# Reading the interface of a minibinder and a DNA polymerase exonuclease domain

A phenylalanine in a loop near the end of the target chain offers a binder two things at once: an aromatic ring to pack against and a backbone to hydrogen-bond with. Beside that loop lie helices that mix nonpolar and charged side chains. The target is the 5'-3' exonuclease domain of thermostable DNA polymerase I from Thermus thermophilus, and its partner is a 92-residue minibinder.

Target sequence: RPEQWVDYRALAGDPSDNIPGVKGIGEKTAQRLIREWGSLENLFQHLDQVKPSLREKLQAGMEALALSRKLSQVHTDLPLEVDFG

Starting binder: SEEERERREFLSEVKILFYQLIFQFKELEKKGNNKYADFRKELSKKVKEAKSVEEFRELIKAAVKKVKGVPDSEVKDLRKMIKLIFLVLEQQ

All structures here are computed, and the effects on binding are estimates that no experiment has tested.

The binder's helix 1 lies across the target's helices, around F44, Q59 and A66. Helices 3 and 4 and their connecting loop meet the target's loop phenylalanine, F84, and helix 4 also reaches target E63 and K70. Every mutation is in the binder, and each mutant is compared with the parent, the best design so far.

## Helix 1 and the contacts around target F84

The first mutant is S12->H + R79->F. S12, in helix 1, only grazes target E41, while R79, in helix 4, rests against target F84 and hydrogen-bonds to its backbone. In the models, the pair appears to compromise binding. H12 just brushes target D7 and E41, F79 finds no lasting partner, and binder Q20 loses its hydrogen bonds. Either mutation could be responsible, and neither is kept.

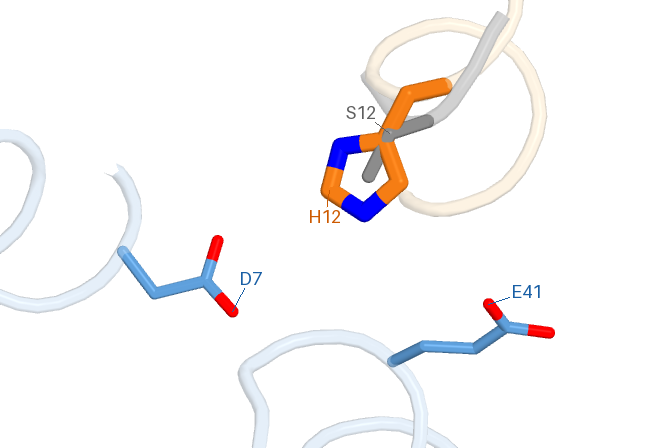
S12->H near target D7 and E41, with the old side chain in gray, the new one in orange and target residues in blue. Only one of the repeated predictions is pictured each time, with dashes for its possible hydrogen bonds; the description keeps to bonds found in a majority of the models.

R79->F alone replaces the same arginine beside target F84. This variant shows essentially unchanged predicted binding, so the parent stays. F79 lies against F84 without the hydrogen bond, which suggests that the previous loss involved H12, alone or in combination.

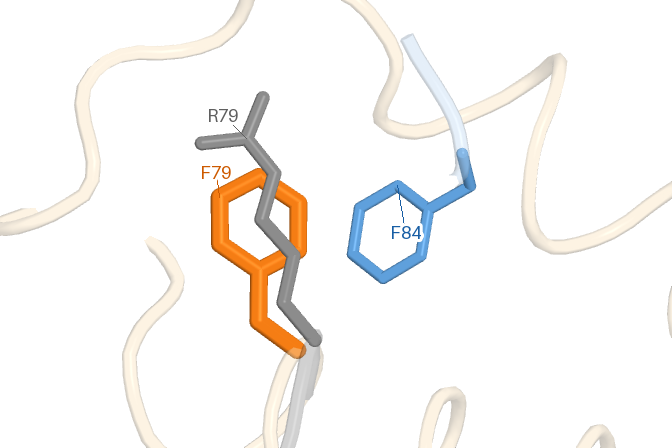
R79->F beside target F84.

Q20->T + F23->A shortens two helix 1 side chains. Q20 touches target F44 and Q59 and hydrogen-bonds to E63 and the Q59 backbone, while F23 covers target L47, D48 and R55. With this pair, predicted affinity falls, and the mutant is dropped. T20 reaches only Q59 and A23 only L47, so the smaller residues probably leave too much surface uncovered.

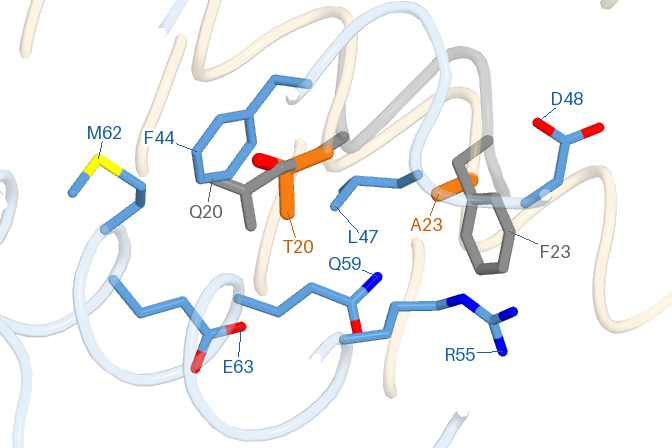
Q20->T + F23->A among target F44, L47, D48, R55, Q59 and E63.

F86->Y adds a hydroxyl to a helix 4 ring that sits on target V82. Computed affinity holds, and the parent is unchanged. Y86 keeps that contact and hydrogen-bonds to the side chain and backbone of target E81. Such bonds may gain little because they replace bonds to water.

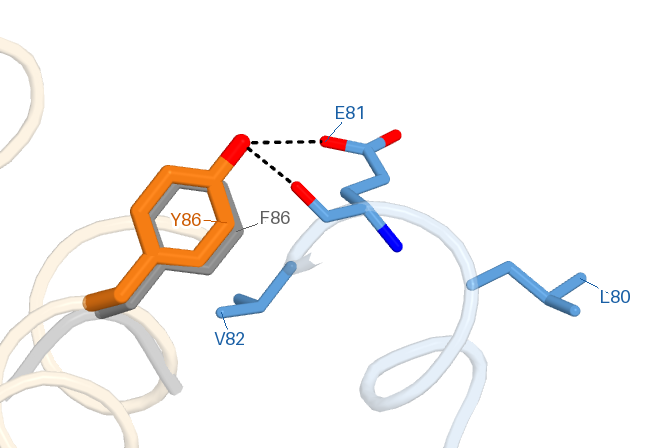
F86->Y with target L80, E81 and V82.

V64->F + K68->L alters helix 3 and the following loop. V64 nestles against target V82 and F84, and K68 touches F84 while forming a salt bridge with target D83. The pair is predicted to compromise binding severely and is discarded. The binder can no longer be placed reliably on the target, so its contacts cannot be read. Crowding by the ring and loss of the charge pair are both plausible causes.

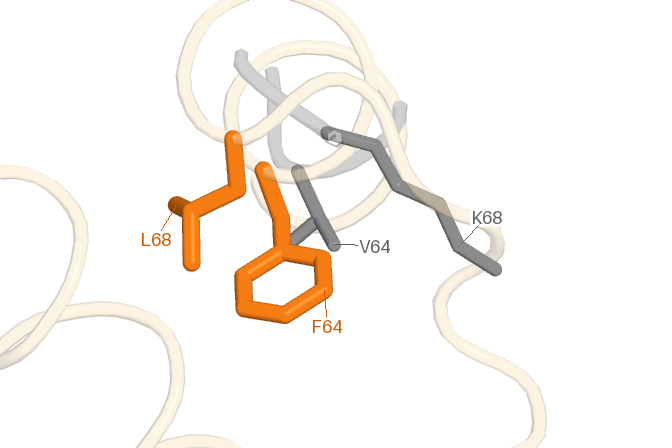
V64->F + K68->L, with the old binder laid onto the new pose and no target residue near enough to draw.

F23->N + R79->K replaces both the ring over target L47, D48 and R55 and the arginine at target F84. This variant shows greatly reduced predicted binding and is set aside. Again the modeled placement is unreliable. Disturbing two separate patches at once may be too costly, though neither mutation can be singled out.

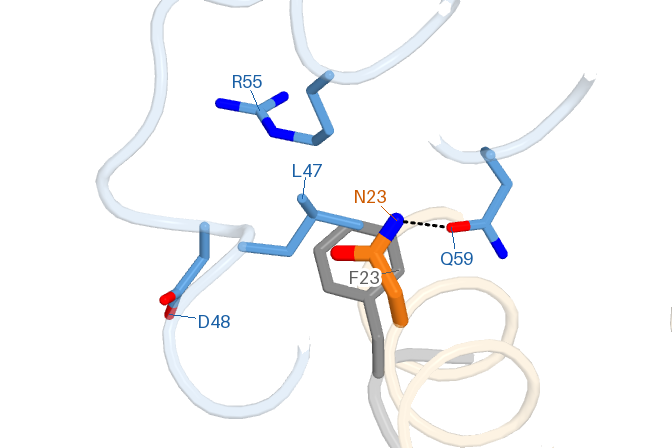
F23->N with target L47, D48, R55 and Q59.

F23->Y puts a different aromatic residue over target L47, D48 and R55. With it, predicted affinity stays about where it was, and the parent keeps F23. Y23 preserves the packing, reaches target Q59 and hydrogen-bonds to R55. Losses elsewhere, including binder R79's hydrogen bond, may offset these additions.

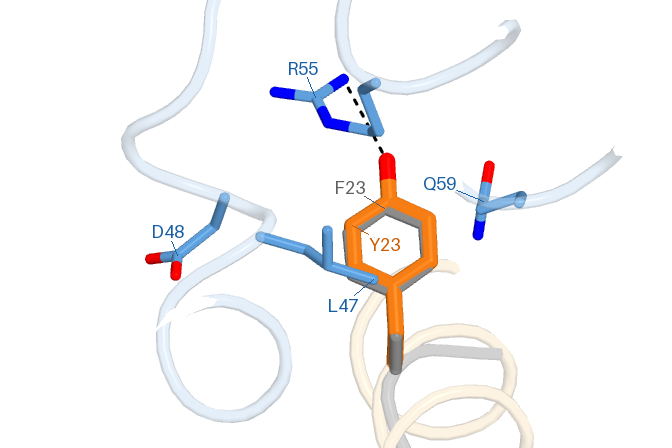
F23->Y against target L47, D48, R55 and Q59.

K48->S + R79->W changes a helix 2 lysine that skims target Q45, along with the arginine bonded to target F84. As a result, computed affinity decreases, and the parent stands. S48 remains marginal, W79 leaves F84 and only grazes target E81, and the binder shifts. Tryptophan may be too bulky here, although it is not tested alone.

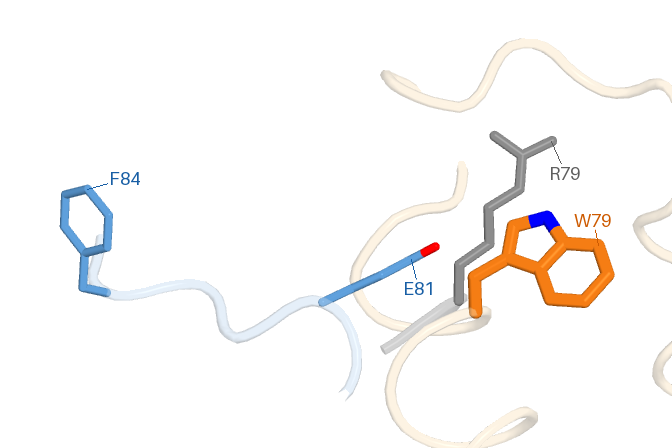
R79->W near target E81 and F84.

## The patch around target Q59 and the edges of the interface

Q20->I + E90->S replaces the glutamine that contacts target F44, Q59 and E63, plus a glutamate in the binder's tail. E90 leans on target L80 and bonds through its own backbone to target K70. In the models, the pair appears to boost binding, and this mutant becomes the parent.

I20 packs against F44 and Q59, while S90 makes only slight contact with K70. A branched nonpolar side chain plausibly suits the F44 surface, since it avoids the cost of stripping water from an amide. This mutant alone cannot separate the two mutations.

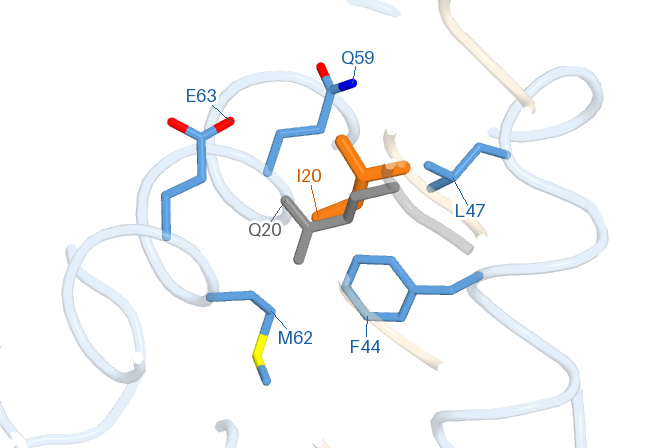
Q20->I among target F44, L47, Q59, M62 and E63.

F23->Y is now made in the new parent, where F23 contacts target L47, D48, R55 and Q59. The variant shows about the same predicted binding and is not kept. Tyrosine retains those contacts and again hydrogen-bonds to R55, apparently for little net benefit.

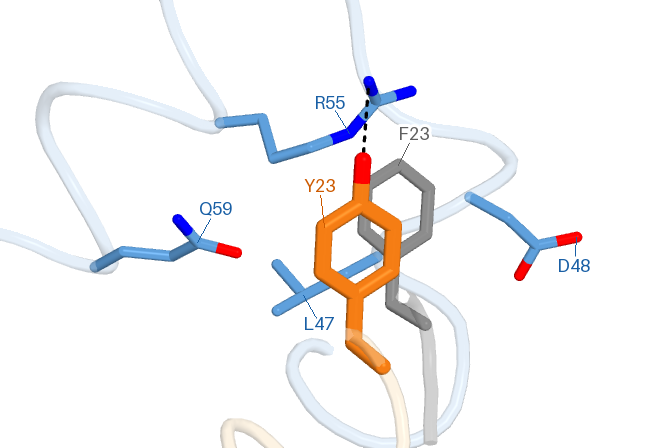
F23->Y with target L47, D48, R55 and Q59.

K65->E reverses the charge of a helix 3 residue that has no regular partner on the target. Modeled affinity stays where it was, as does the parent. E65 is equally uninvolved, which probably explains the tolerance.

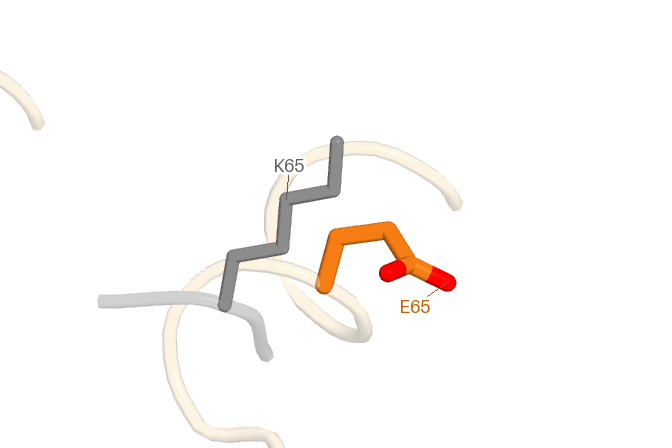
K65->E, with no target residue close enough to show.

F23->Y + K76->V combines the change over target L47, D48, R55 and Q59 with one at a helix 4 lysine outside the contact surface. Predicted affinity holds, and neither mutation is adopted. Y23 makes its usual bond to R55, and V76 does not engage the target.

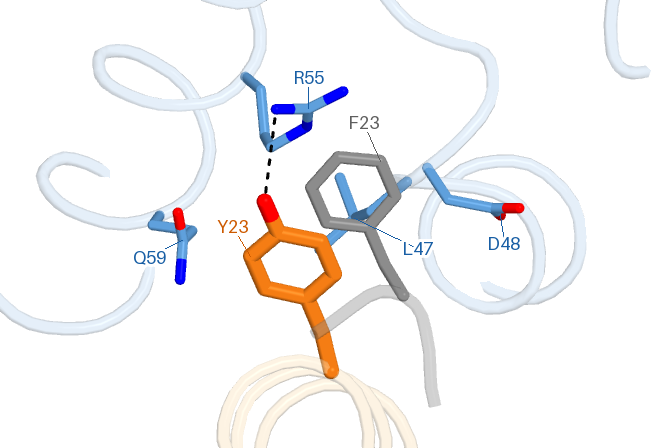
F23->Y facing target L47, D48, R55 and Q59.

F23->Y + F86->A pairs the same tyrosine with removal of a helix 4 ring that, in this parent, has no persistent target contact. The calculations suggest a slight boost to binding, and both mutations pass into the parent. Y23 bonds to target R55, while A86 stays out of contact. Since tyrosine alone is neutral, A86 or the combination may supply the small gain, but the contacts do not explain it.

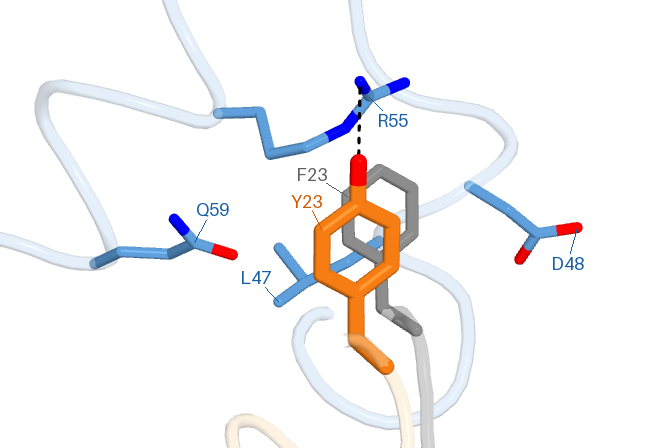
F23->Y beside target L47, D48, R55 and Q59.

L78->V trims another helix 4 residue that lacks a stable target contact. The variant shows unchanged predicted binding and is not carried forward. V78 also stays clear of the target, so the smaller side chain probably matters little to the interface.

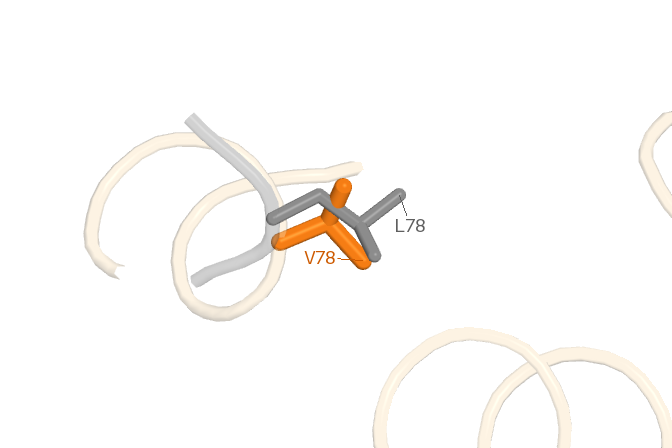
L78->V, with no target residue within drawing range.

S90->E restores the tail glutamate, replacing a serine whose backbone now bonds to target K70. With it, computed affinity stays level, and the parent keeps S90. The binder shifts, and E90 settles on no target residue. This neutral reversal points to I20 as the likelier source of the gain from Q20->I + E90->S.

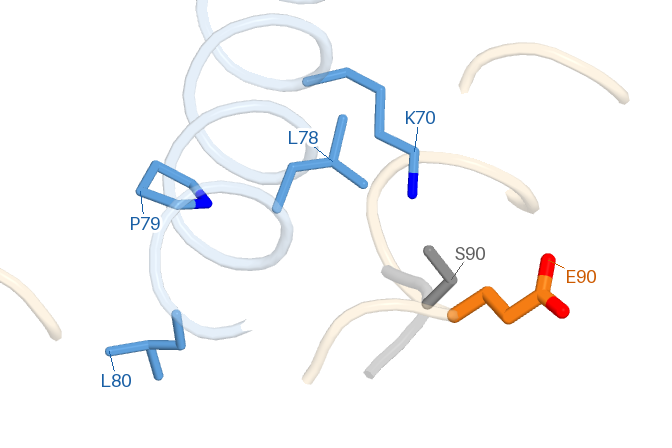
S90->E near target K70, L78, P79 and L80.

## Helix 4 opposite target E63

M81->R replaces a helix 4 methionine that lies against target E63. As a result, predicted affinity increases, and R81 joins the parent. The arginine keeps the packing and adds a salt bridge to E63, which binder L17 and I20 now touch as well. Arginine probably fits because its long stem packs much as methionine does, while its positive tip complements the acid.

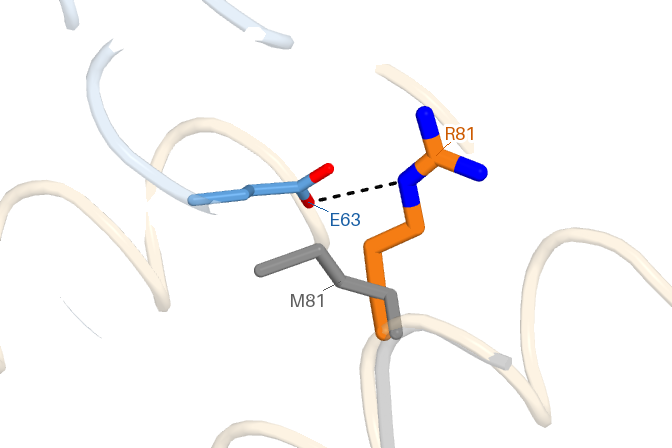
M81->R beside target E63.

L84->K places another positive charge nearby, replacing a leucine that touches target E63 and L67. In the models, the mutation appears neutral, so the parent retains L84. K84 keeps both contacts and forms its own salt bridge with E63. With binder R81 already present to pair with that acid, a second partner may have little to add.

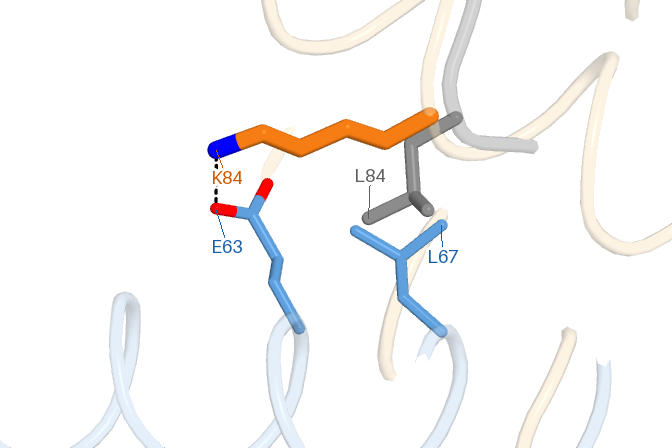
L84->K with target E63 and L67.

## Helix 1 from target R69 to R55, and the binder's loop

E13->D + Y23->Q changes two helix 1 residues. E13 touches target A66 and forms a salt bridge with R69, while Y23 covers target L47, D48 and R55 and bonds to R55. The variant shows similar predicted binding and does not replace the parent.

D13 keeps both interactions, and Q23 covers the same patch as tyrosine while bonding to the backbone of D48. The binder shifts, and its E9 and K26 gain salt bridges to target R69 and D48, respectively. A ring at position 23 thus seems dispensable, at least alongside these adjustments.

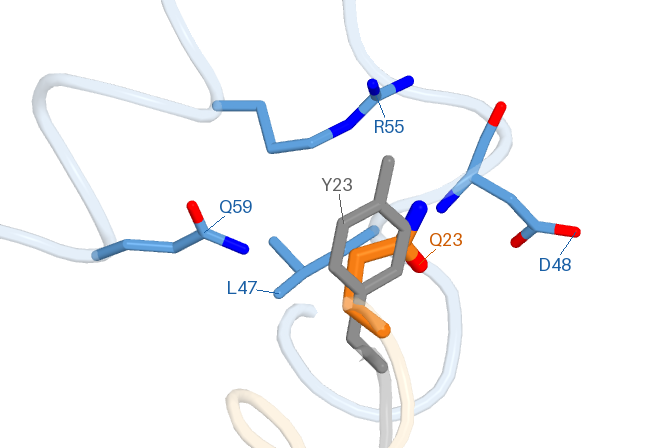
Y23->Q against target L47, D48, R55 and Q59.

E13->W + G69->F replaces the glutamate paired with target R69 and a loop glycine that bonds backbone to backbone with target F84. With these mutations, predicted affinity falls sharply, and the parent stays. W13 lies against target M62, L65 and A66 but has no salt bridge, while F69 keeps the backbone bond and touches target G85. The lost charge pair may matter, although binder E9 now pairs with R69. The loop may also need glycine's flexibility, and the two effects cannot be separated.

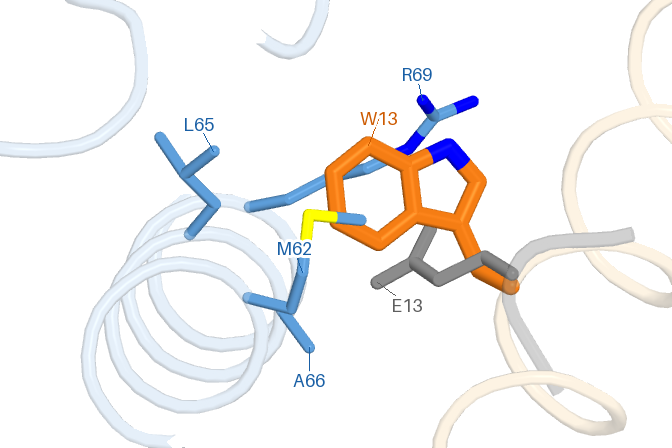
E13->W among target M62, L65, A66 and R69.

## The whole interface

The best design overall carries Q20->I + F23->Y + M81->R + F86->A + E90->S. Its predicted binding is far better than that of the starting binder, and its interface is modeled with confidence.

Final binder: SEEERERREFLSEVKILFYILIYQFKELEKKGNNKYADFRKELSKKVKEAKSVEEFRELIKAAVKKVKGVPDSEVKDLRKRIKLIALVLSQQ

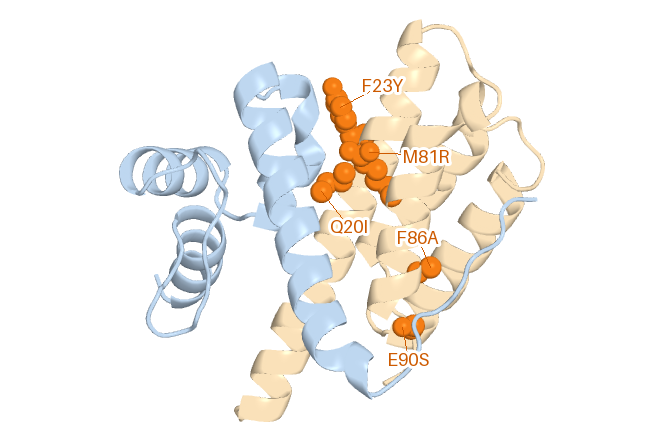
The final complex, with the target in pale blue, the binder in pale orange and side chains that differ from the start as orange spheres.

On helix 1, the predictions favor a largely nonpolar face, with binder I16, L17, Y19 and I20 covering the surface around target F44, M62 and A66. Charged residues flank it, with an acid at binder position 13 facing target R69 and binder K15 facing target E41. Position 23 appears to need enough reach to span target L47, D48 and R55, which phenylalanine, tyrosine and glutamine all provide.

On helix 4, the clearest preference is for arginine at position 81, opposite target E63, with no predicted benefit from another positive charge at position 84. Binder L84, L87 and V88 supply packing alongside it. At the target's loop, the favored design keeps compact V64 and V67 against target V82 and F84, while binder G69 and R79 bond to the F84 backbone, though phenylalanine is tolerated at position 79.

The predictions argue against short residues at binder position 23, bulky rings at 13, 64 or 69, histidine at 12, leucine at 68, and tryptophan or lysine at 79. Each of these warnings comes from a double mutant, so none is established for the single mutation.